# Side-chain replacements in an antibody Fv modelled against a Salinicoccus DUF1871 protein

The starting design is an antibody Fv whose heavy chain (HC) and light chain (LC) sit together against a DUF1871 domain-containing protein from Salinicoccus. All structures and binding effects described here are plausible, but they are computed rather than measured.

Target sequence: MNPEGNVELYRVIENWNPMKEDEDMDYDAEIYDIIAILYDHPSKEDAALGVQSIFEFAFSVRVPLKDIHPMVENAHHIIDIYKS

Starting design: VH: EVQLQESGPSLVKPSQTLSLTCSVTGDTKRRAAWSWIRKFPGNKLEYMGYINIFNEKEYHPSLKSRISITRDTSKNQHYLQLSSVTTEDTATYYCANNRQAYWGEGTLVTVSA VL: DIVLTQSPATLSVTPGDSVSLSCRASQSVHFALHWYQQKSHESPRLLIKYAKIRVSGIPSRFSGSGSGTDFTLSINSVETEDFGMYFCQQVLIEPYTFGGGTKLEIK

Co-folded model of the target and the binder:
């Protein structure tokens, strides 16, 4: 994984995060799990389902797929840019 | 480190309501959901349901008519009530935090006349 | 409900052996599958989340693979503390069902 790409991915996921307004929450582990899923699953549908599952497991919050899809598309684009 | 402990009666008669408490201790920086899972004789696990930080609840469909999961955030406790129990409800009952990342020790509940 | 079928029901092995435990789902769960270990007289312990991600603190001899309907938990060089029950759980569609378990026992 490209270190600069991972920093950009972290920022994109954190900025998208529907729970970012809760200052008592620590999301680092979940963000890194999401990054792993984004690398392992280039299918946007599969990646979005994985992100949804992570939020349900960690926070018991079911984020609608329509709210996840734009982040996954952006993240996959970033991965493609930093692959080389 | 998060610790969970189940408490309640170990013996319940058929047709009664099973009531269990899960007490959560330790430092947690996250709000969490509380889940209840039970393990039947023969090692069969069943996810019973959860209550999340917004008091939204989801229950296993086979239990919907008999189950209630509630919480008291000021006490860091959550509660399971299962009504109209039969001997088929005999199981070890676990509470779990963060959807089974942290499990309590489990409490065996026997339903017997 | 999504049915998870674990095989074999029992694995008898000698410490040092490497083993694979299978979990098959009745429909695709993509990679929303967790693996748990439960030793005698203990609570279940989460080993692997999302098919492949090892939980912090879990020994590297444990690994997960698969997606869709076919999943494998691998234990490279089984140790004496590894004997017990292993369960898979799907977390894609409620109710979040468990497999029937595989008992790993000493030969």
């Amino acid at each position: 994984m490209n270190p600069e790409g991972n920093v950009e991915l972290y920022r994109v996921i954190e900025n998208w995060n529907p729970m970012k307004e809760d200052e008592d929450m620590d999301y680092d582990a979940e963000i890194y799990d999401i990054i792993a899923i984004l690398y392992d699953h280039p299918s946007k549908e599969d990646a979005a389902l994985g992100v949804q599952s992570i939020f349900e497991f960690a926070f018991s919050v079911r984020v609608p797929l329509k709210d996840i899809h734009p982040m996954v598309e952006n993240a996959h684009h970033i991965i493609d840019i930093y692959k080389s | 480190e998060v610790q969970l402990q189940e408490s309640g009666p170990s013996l319940v008669k058929p047709s009664q309501t099973l009531s269990l408490t899960c007490s959560v201790t330790g430092d947690t920086k996250r709000r969490a959901a509380w889940s209840w899972i039970r393990k039947f004789p023969g090692n069969k696990l069943e996810y019973m349901g959860y209550i999340n930080i917004f008091n939204e609840k989801e229950y296993h469909p086979s239990l919907k008519s008999r189950i209630s999961i509630t919480r008291d955030t000021s006490k860091n406790q959550h509660y399971l009530q299962l009504s109209s129990v039969t001997t088929e409800d005999t199981a070890t009952y676990y509470c779990a935090n963060n959807r089974q990342a942290y499990w309590g020790e489990g409490t065996l509940v026997t339903v017997s006349a | 409900d999504i049915v998870l079928t674990q095989s074999p029901a029992t694995l008898s092995v000698t410490p040092g052996d490497s083993v694979s435990l299978s979990c098959r789902a009745s429909q695709s769960v993509h990679f929303a599958l967790h693996w748990y270990q439960q030793k005698s007289h203990e609570s279940p312990r989460l080993l692997i989340k999302y098919a492949k991600i090892r939980v912090s603190g879990i020994p590297s001899r444990f690994s997960g693979s698969g997606s869709g309907t076919d999943f494998t938990l691998s234990i490279n060089s089984v140790e004496t503390e590894d004997f017990g029950m292993y369960f898979c759980q799907q977390v894609l569609i409620e109710p979040y069902t468990f497999g029937g378990g595989t008992k790993l026992e000493i030969k």

Numbering is sequential along each chain and follows no antibody scheme. Binder residues carry the prefix HC or LC, and unprefixed residues belong to the target.

The LC lies mainly on the target's helices. LC Phe31 packs on Ile37, His41, Asp46 and Gly50, LC Tyr50 on Ser53 and Ile54, and LC His34 on Phe57, while LC Lys49 forms a salt bridge with Asp33. On the HC side, HC Arg30 and HC Arg31 pair with Glu30 and Asp22, and CDR-H2 meets the loop at Ser60 and Val61.

Each step makes one replacement in the template, meaning the best design so far, which is initially the starting design.

## 1. LC Tyr50 to Asp

LC Tyr50, in CDR-L2, rests on the helical residues Ser53 and Ile54. Its replacement with Asp is predicted to weaken binding to the target, and the template stays. The Asp cannot be placed with confidence, so any explanation is tentative. A short carboxylate probably cannot cover the surface that the ring does, and nearby Asp33 may repel it.

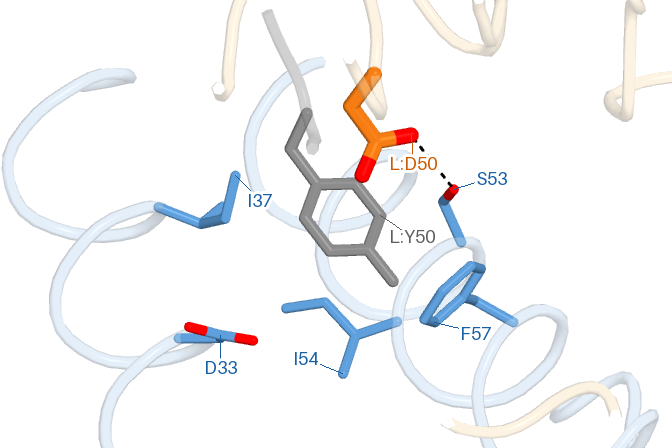
LC Tyr50 to Asp beside Asp33, Ser53 and Ile54, with the old side chain gray, the new one orange and target residues blue. The close-ups each come from a single predicted structure, whose polar contacts are dashed; a bond that most other predictions lack is treated as absent in the text.

## 2. HC Arg30 to Lys

HC Arg30, in CDR-H1, forms a salt bridge with Glu30. The Lys variant shows essentially unchanged binding in the model and is not carried forward. Lys keeps the positive charge but finds no stable partner, which suggests that this particular salt bridge contributes little.

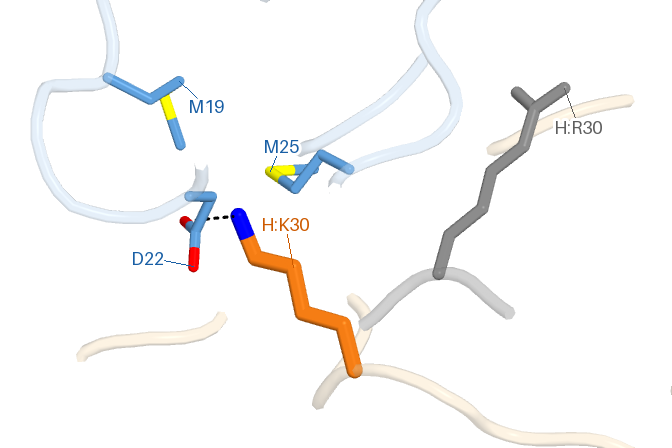
HC Arg30 to Lys, with the old binder laid onto the new pose, shown with Met19, Asp22 and Met25.

## 3. HC Phe54 to Arg

HC Phe54, in CDR-H2, packs on Val61. If it becomes Arg, the complex is expected to form more readily, and this variant becomes the template. The Arg only grazes Val61. Elsewhere, HC Arg31 gains packing on Asp22 and LC His30 loses its hydrogen bond to Asp46. These contacts do not clearly explain the gain, although added positive charge may suit so acidic a target.

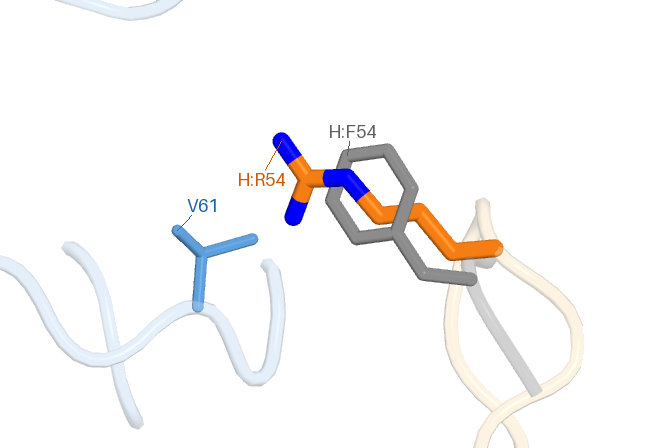
HC Phe54 to Arg, shown with Val61.

## 4. HC Arg99 to Tyr

In the template, HC Arg99 of CDR-H3 forms a salt bridge with Glu30, hydrogen-bonds to the Asp26 backbone and packs on Glu30, Ala58 and Phe59. Against the target, the Tyr variant is predicted to perform worse than the template and is dropped. Tyr bonds to the Ala29 backbone and packs on Ala29, Glu30 and Ala58, while LC Ile53 loses contact with Asp33. The neutral ring apparently cannot make up for the lost charge pair and the link to Asp26.

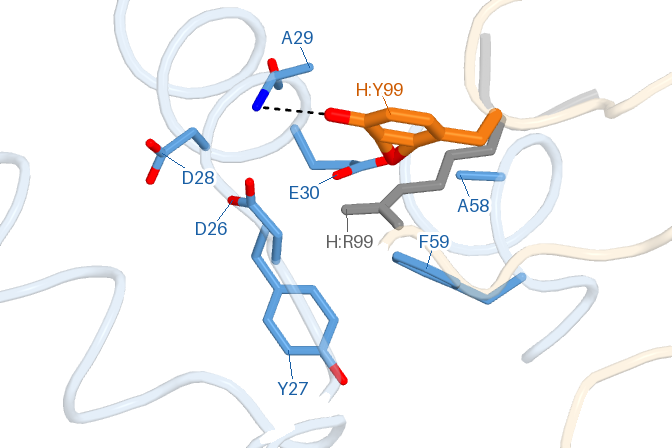
HC Arg99 to Tyr among Asp26, Ala29, Glu30, Ala58 and Phe59.

## 5. LC Tyr96 to Gln

LC Tyr96, in CDR-L3, packs on Phe57 in the template. Replacing it with Gln weakens predicted binding, so Tyr is retained. Gln makes no lasting contact with the target, though HC Arg54 now packs on Val61. A flexible amide is probably a poor substitute for an aromatic ring against Phe57.

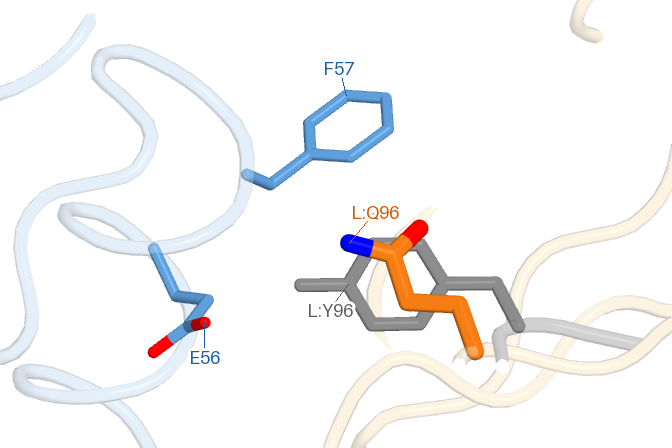
LC Tyr96 to Gln beside Glu56 and Phe57.

## 6. HC Ile53 to Leu

HC Ile53, in CDR-H2, makes only marginal contact with Met19 and Asp22. The Leu variant shows about the same computed binding, and the template is unchanged. Leu settles on no target residue. Exchanging one aliphatic side chain for its isomer likely matters little when neither engages the surface well.

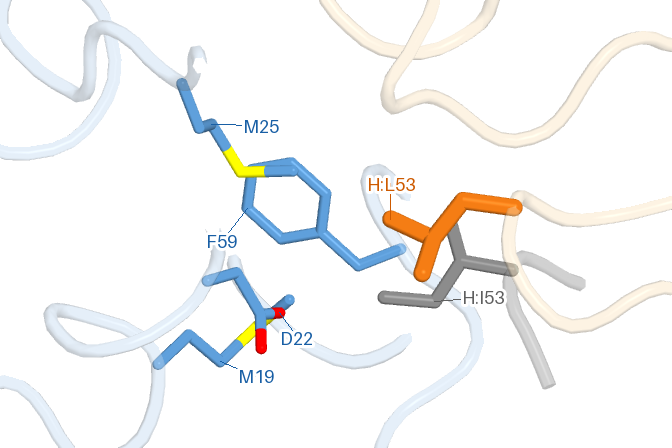
HC Ile53 to Leu, shown with Met19, Asp22, Met25 and Phe59.

## 7. LC His30 to Glu

LC His30, in CDR-L1, packs on Leu49. With Glu here, the complex is expected to form less readily, and His stays. Glu still packs on Leu49, so the contacts alone do not explain the decline. Repulsion between the new carboxylate and nearby Asp46 is a plausible cause.

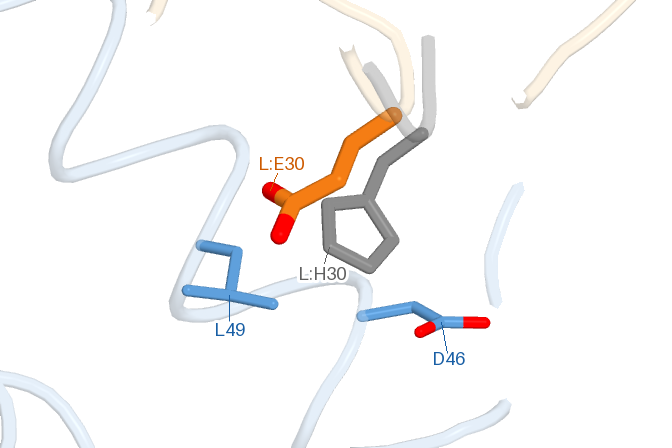
LC His30 to Glu beside Asp46 and Leu49.

## 8. LC Ala32 to Thr

LC Ala32, in CDR-L1, just brushes Ser53. The Thr variant performs on par with the template in the predictions and is not adopted. Thr packs on Ser53, and new packing appears between HC Ile53 and Met25, HC Arg54 and Val61, and LC Leu46 and Phe57. However, HC Arg31 loses its hold on Asp22 and Met25, so gains and losses may cancel.

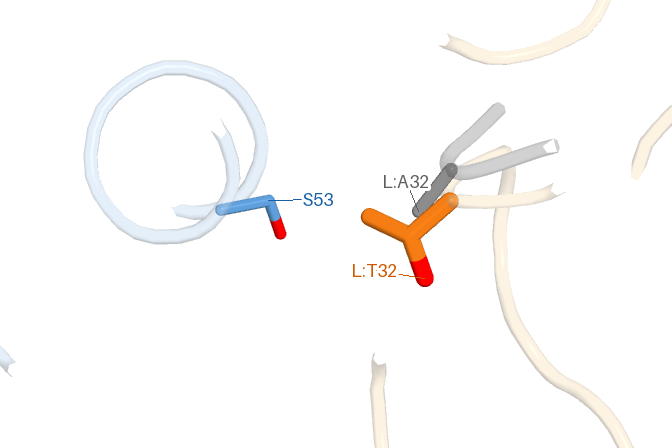
LC Ala32 to Thr, shown with Ser53.

## 9. LC Tyr50 to Arg

LC Tyr50 still packs on Ser53 and Ile54. Its replacement with Arg is predicted to weaken binding greatly, and Tyr remains. Arg packs on Asp33 and Ile54 and forms a salt bridge with Asp33, but leaves Ser53. HC Ile53 gains Met19, while HC Arg31 loses Asp22 and HC Arg99 loses its packing on Glu30. Since both charges fare worse than Tyr, the position probably depends on a broad, neutral ring lying against the helix.

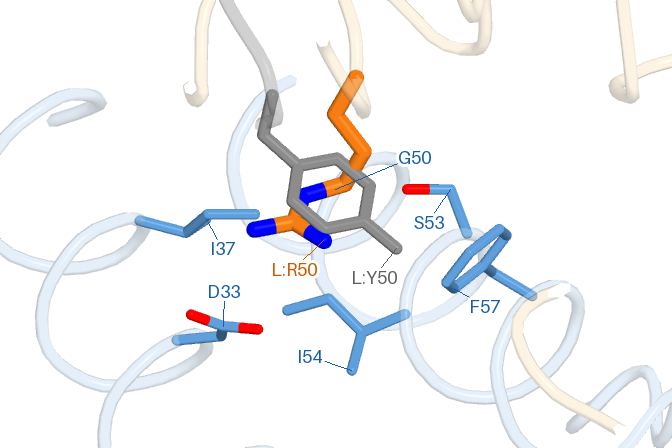
LC Tyr50 to Arg among Asp33, Ile37, Ser53, Ile54 and Phe57.

## 10. HC Ile53 to Phe

HC Ile53 sits at the edge of contact with Met19 and Asp22. The Phe variant shows better predicted binding and becomes the template, keeping HC Arg54. The ring packs on Phe59 and Val61, apparently reaching hydrophobic surface that Ile and Leu miss. Its neighbours also adjust: HC Lys29 pairs with Asp26, HC Arg31 moves from Asp22 to a salt bridge with Glu21, and HC Asn52 bonds to the Phe59 backbone. These shifts may contribute as well.

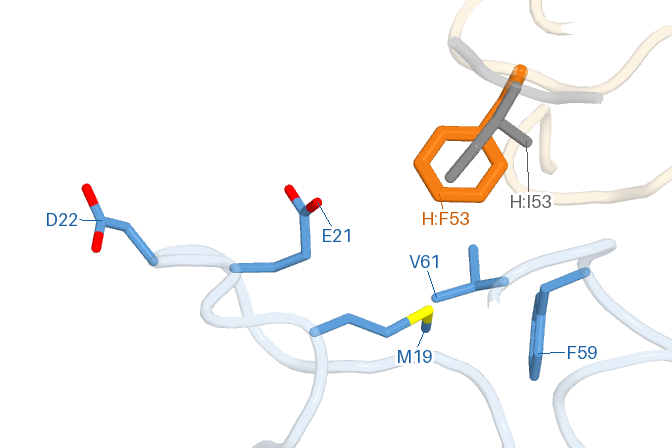
HC Ile53 to Phe among Met19, Glu21, Asp22, Phe59 and Val61.

## 11. HC Arg99 to His

HC Arg99 now packs on Tyr27, Ala58 and Phe59 while holding Glu30 and the Asp26 backbone. If it becomes His, the complex is predicted to form less readily, so the template stands. His keeps only the packing on Ala58. Being shorter and mostly uncharged at neutral pH, it probably cannot serve either polar partner.

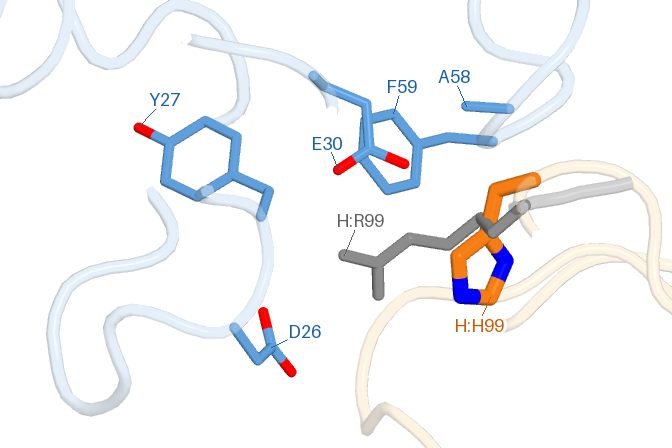
HC Arg99 to His, shown with Asp26, Tyr27, Glu30, Ala58 and Phe59.

## 12. HC Asn52 to Met

HC Asn52, in CDR-H2, hydrogen-bonds to the backbone of Phe59 and Ser60 and packs on Ser60. The Met variant performs worse than the template in the model and is set aside. Met only packs on Phe59. HC Tyr50 gains a hydrogen bond to Ser60, but HC Ala33 loses its contacts with Ala58 and Phe59, and HC Arg31 loses its salt bridge with Glu21. The small amide likely secures the end of this helix through bonds that a Met side chain cannot supply.

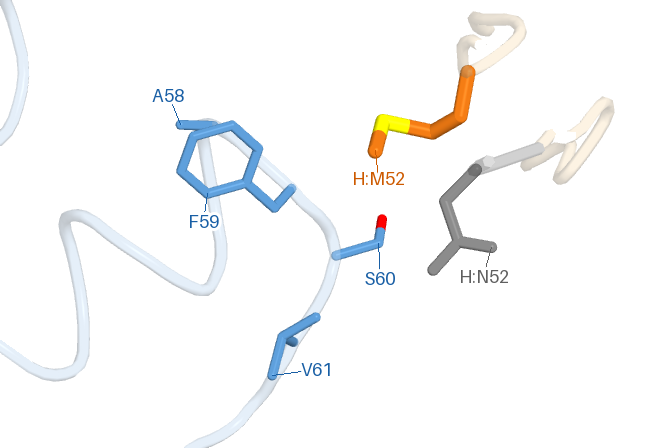
HC Asn52 to Met beside Ala58, Phe59, Ser60 and Val61.

## 13. LC Leu92 to Ala

LC Leu92, in CDR-L3, has only slight contact with Ser53 in the template. Replacing it with Ala is predicted to strengthen binding, and the variant becomes the template, keeping HC Phe53 and HC Arg54. Ala lightly touches Ser53 and Glu56, and HC Phe53 loses its packing on Val61. The contacts offer no clear explanation, though removing little-used bulk may let the loop settle more easily.

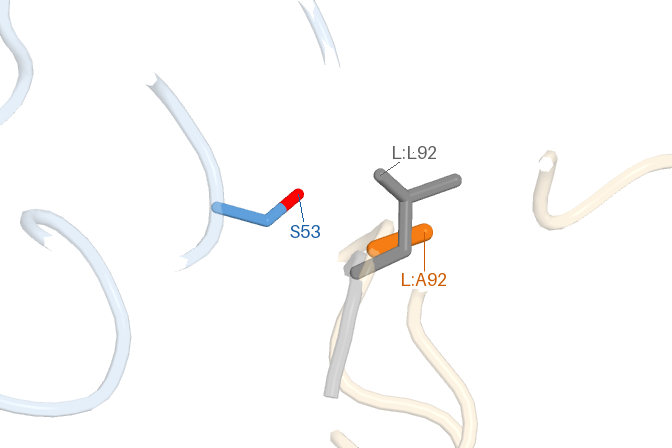
LC Leu92 to Ala, shown with Ser53.

## 14. HC Arg99 to Phe

In this template, HC Arg99 bonds to the backbone of Met25 and Asp26, pairs with Glu30 and packs on Glu30, Ala58 and Phe59. The Phe variant shows far poorer predicted binding and is discarded. Phe packs on Glu30 and Ala58 but makes no polar bonds. HC Arg31 trades Glu23 for Phe59, and HC Phe53 trades Glu21 for Val61. A nonpolar ring presumably leaves the Glu30 carboxylate and the loop carbonyls without a partner.

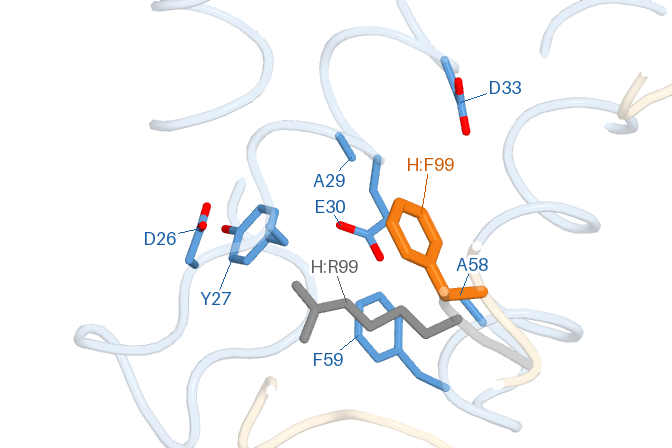
HC Arg99 to Phe among Asp26, Tyr27, Glu30, Ala58 and Phe59.

## 15. HC Arg99 to Ala

HC Arg99 again links the Met25 and Asp26 backbone with Glu30, Ala58 and Phe59. If it is shortened to Ala, the complex is expected to form much less readily, and Arg is kept. Ala touches only Ala58. HC Lys29 switches from Asp26 to Glu30, HC Phe53 shifts from Phe59 to Val61, and HC Arg31 loses packing on Glu23. Because a small residue also loses ground, the rings' bulk is unlikely to be their only drawback. The reach, charge and hydrogen bonding of Arg appear to matter together.

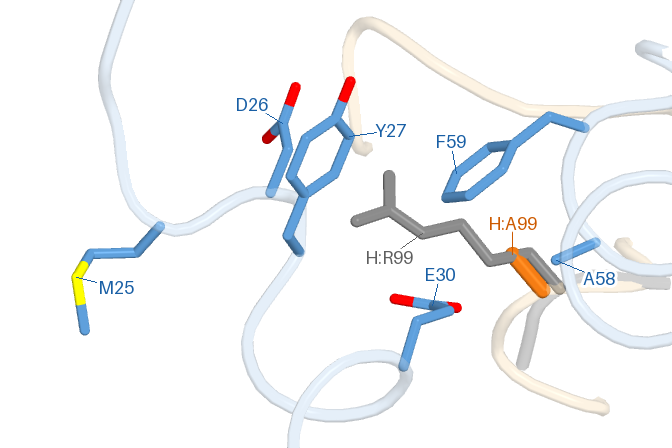
HC Arg99 to Ala, shown with Met25, Asp26, Glu30, Ala58 and Phe59.

## 16. HC Asn98 to Met

HC Asn98, in CDR-H3, packs on Phe57 and hydrogen-bonds to its backbone. The Met variant is computed to perform worse than the template, which is retained. Met preserves the packing but not the hydrogen bond, and LC Tyr96 loses contact with Phe57. HC Arg31 leaves Glu23 to pack on Glu21 and Phe59, and HC Arg54 gains Val61. The longer side chain probably gives up a useful backbone bond while disturbing the fit around Phe57.

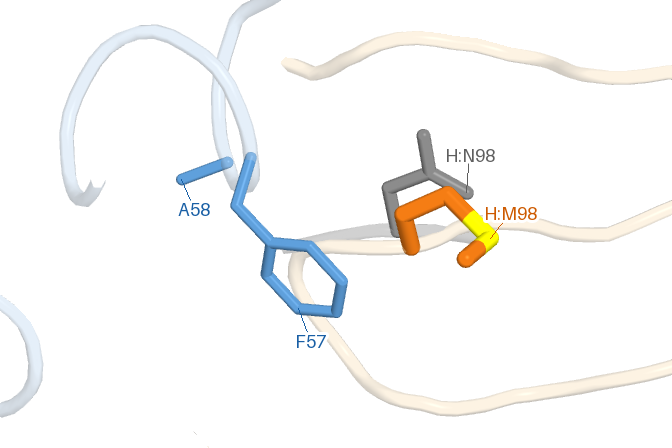
HC Asn98 to Met beside Phe57 and Ala58.

## 17. HC Ala33 to Gln

HC Ala33, in CDR-H1, packs on Phe59, and its backbone hydrogen-bonds to that of Ala58. Its replacement with Gln is predicted to weaken binding sharply, so Ala stays. Gln packs on Phe59 and Ser60 and bonds to Ser60, but the backbone link to Ala58 disappears. HC Lys29 loses its bond to the Asp26 backbone, and HC Arg31 exchanges Glu23 for Phe59. The larger side chain likely holds CDR-H1 away from the target.

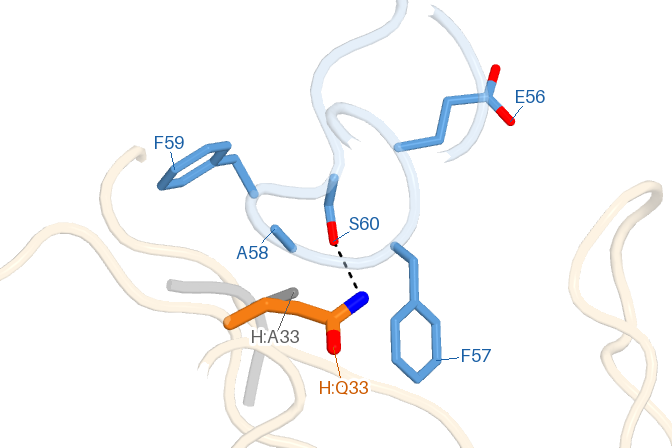
HC Ala33 to Gln, shown with Phe57, Ala58, Phe59 and Ser60.

## The final design

The best design overall carries HC Phe54 to Arg, HC Ile53 to Phe and LC Leu92 to Ala. Its predicted binding is far better than that of the starting design, and its interface is modelled with confidence.

Final design: VH: EVQLQESGPSLVKPSQTLSLTCSVTGDTKRRAAWSWIRKFPGNKLEYMGYINFRNEKEYHPSLKSRISITRDTSKNQHYLQLSSVTTEDTATYYCANNRQAYWGEGTLVTVSA VL: DIVLTQSPATLSVTPGDSVSLSCRASQSVHFALHWYQQKSHESPRLLIKYAKIRVSGIPSRFSGSGSGTDFTLSINSVETEDFGMYFCQQVAIEPYTFGGGTKLEIK

In this complex, HC Phe53 packs on Met19, Glu21, Met25 and Phe59. HC Arg54 forms a salt bridge with Glu21 and bonds to the Met19 backbone, contacts that were absent when it was introduced.

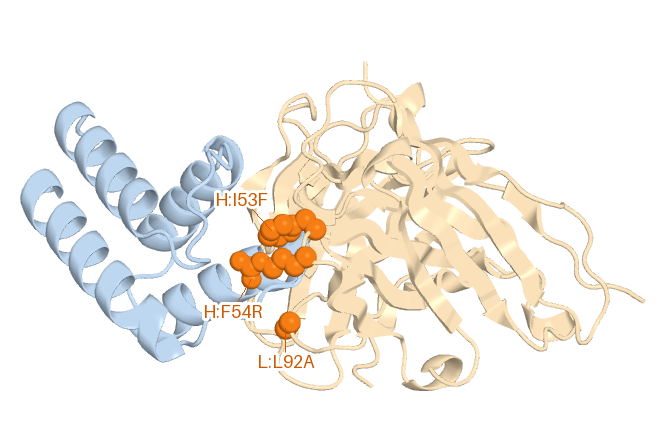
The whole final complex, with the target pale blue, the binder pale orange and the side chains that differ from the start as orange spheres.

## What this target wants from a binder

The predictions favor positive charge facing the acidic stretch from Glu21 to Glu30. HC Arg99 is the clearest case, since it joins Glu30 to the loop backbone and outperforms Tyr, His, Phe and Ala. HC Lys29, HC Arg31 and HC Arg54 add salt bridges around it, and LC Lys49 and LC Lys52 pair with Asp33 and Asp40, although of these only HC Arg54 is tested by a replacement.

From Phe57 to Ser60, the predictions favor close approach to the target backbone, through compact amides at HC Asn52 and HC Asn98 and a small residue at HC Ala33. Aromatic rings are preferred at LC Tyr50 against Ser53 and Ile54, at LC Tyr96 against Phe57, and at HC Phe53 against Met19, Met25 and Phe59. Ala is preferred to Leu at LC position 92, for reasons that remain unclear.

The predictions disfavor acidic residues at LC positions 30 and 50, extra bulk where backbones meet, and Met in place of a backbone-binding Asn. They also disfavor giving up a well-seated ring for a charge, even when that charge gains a salt bridge.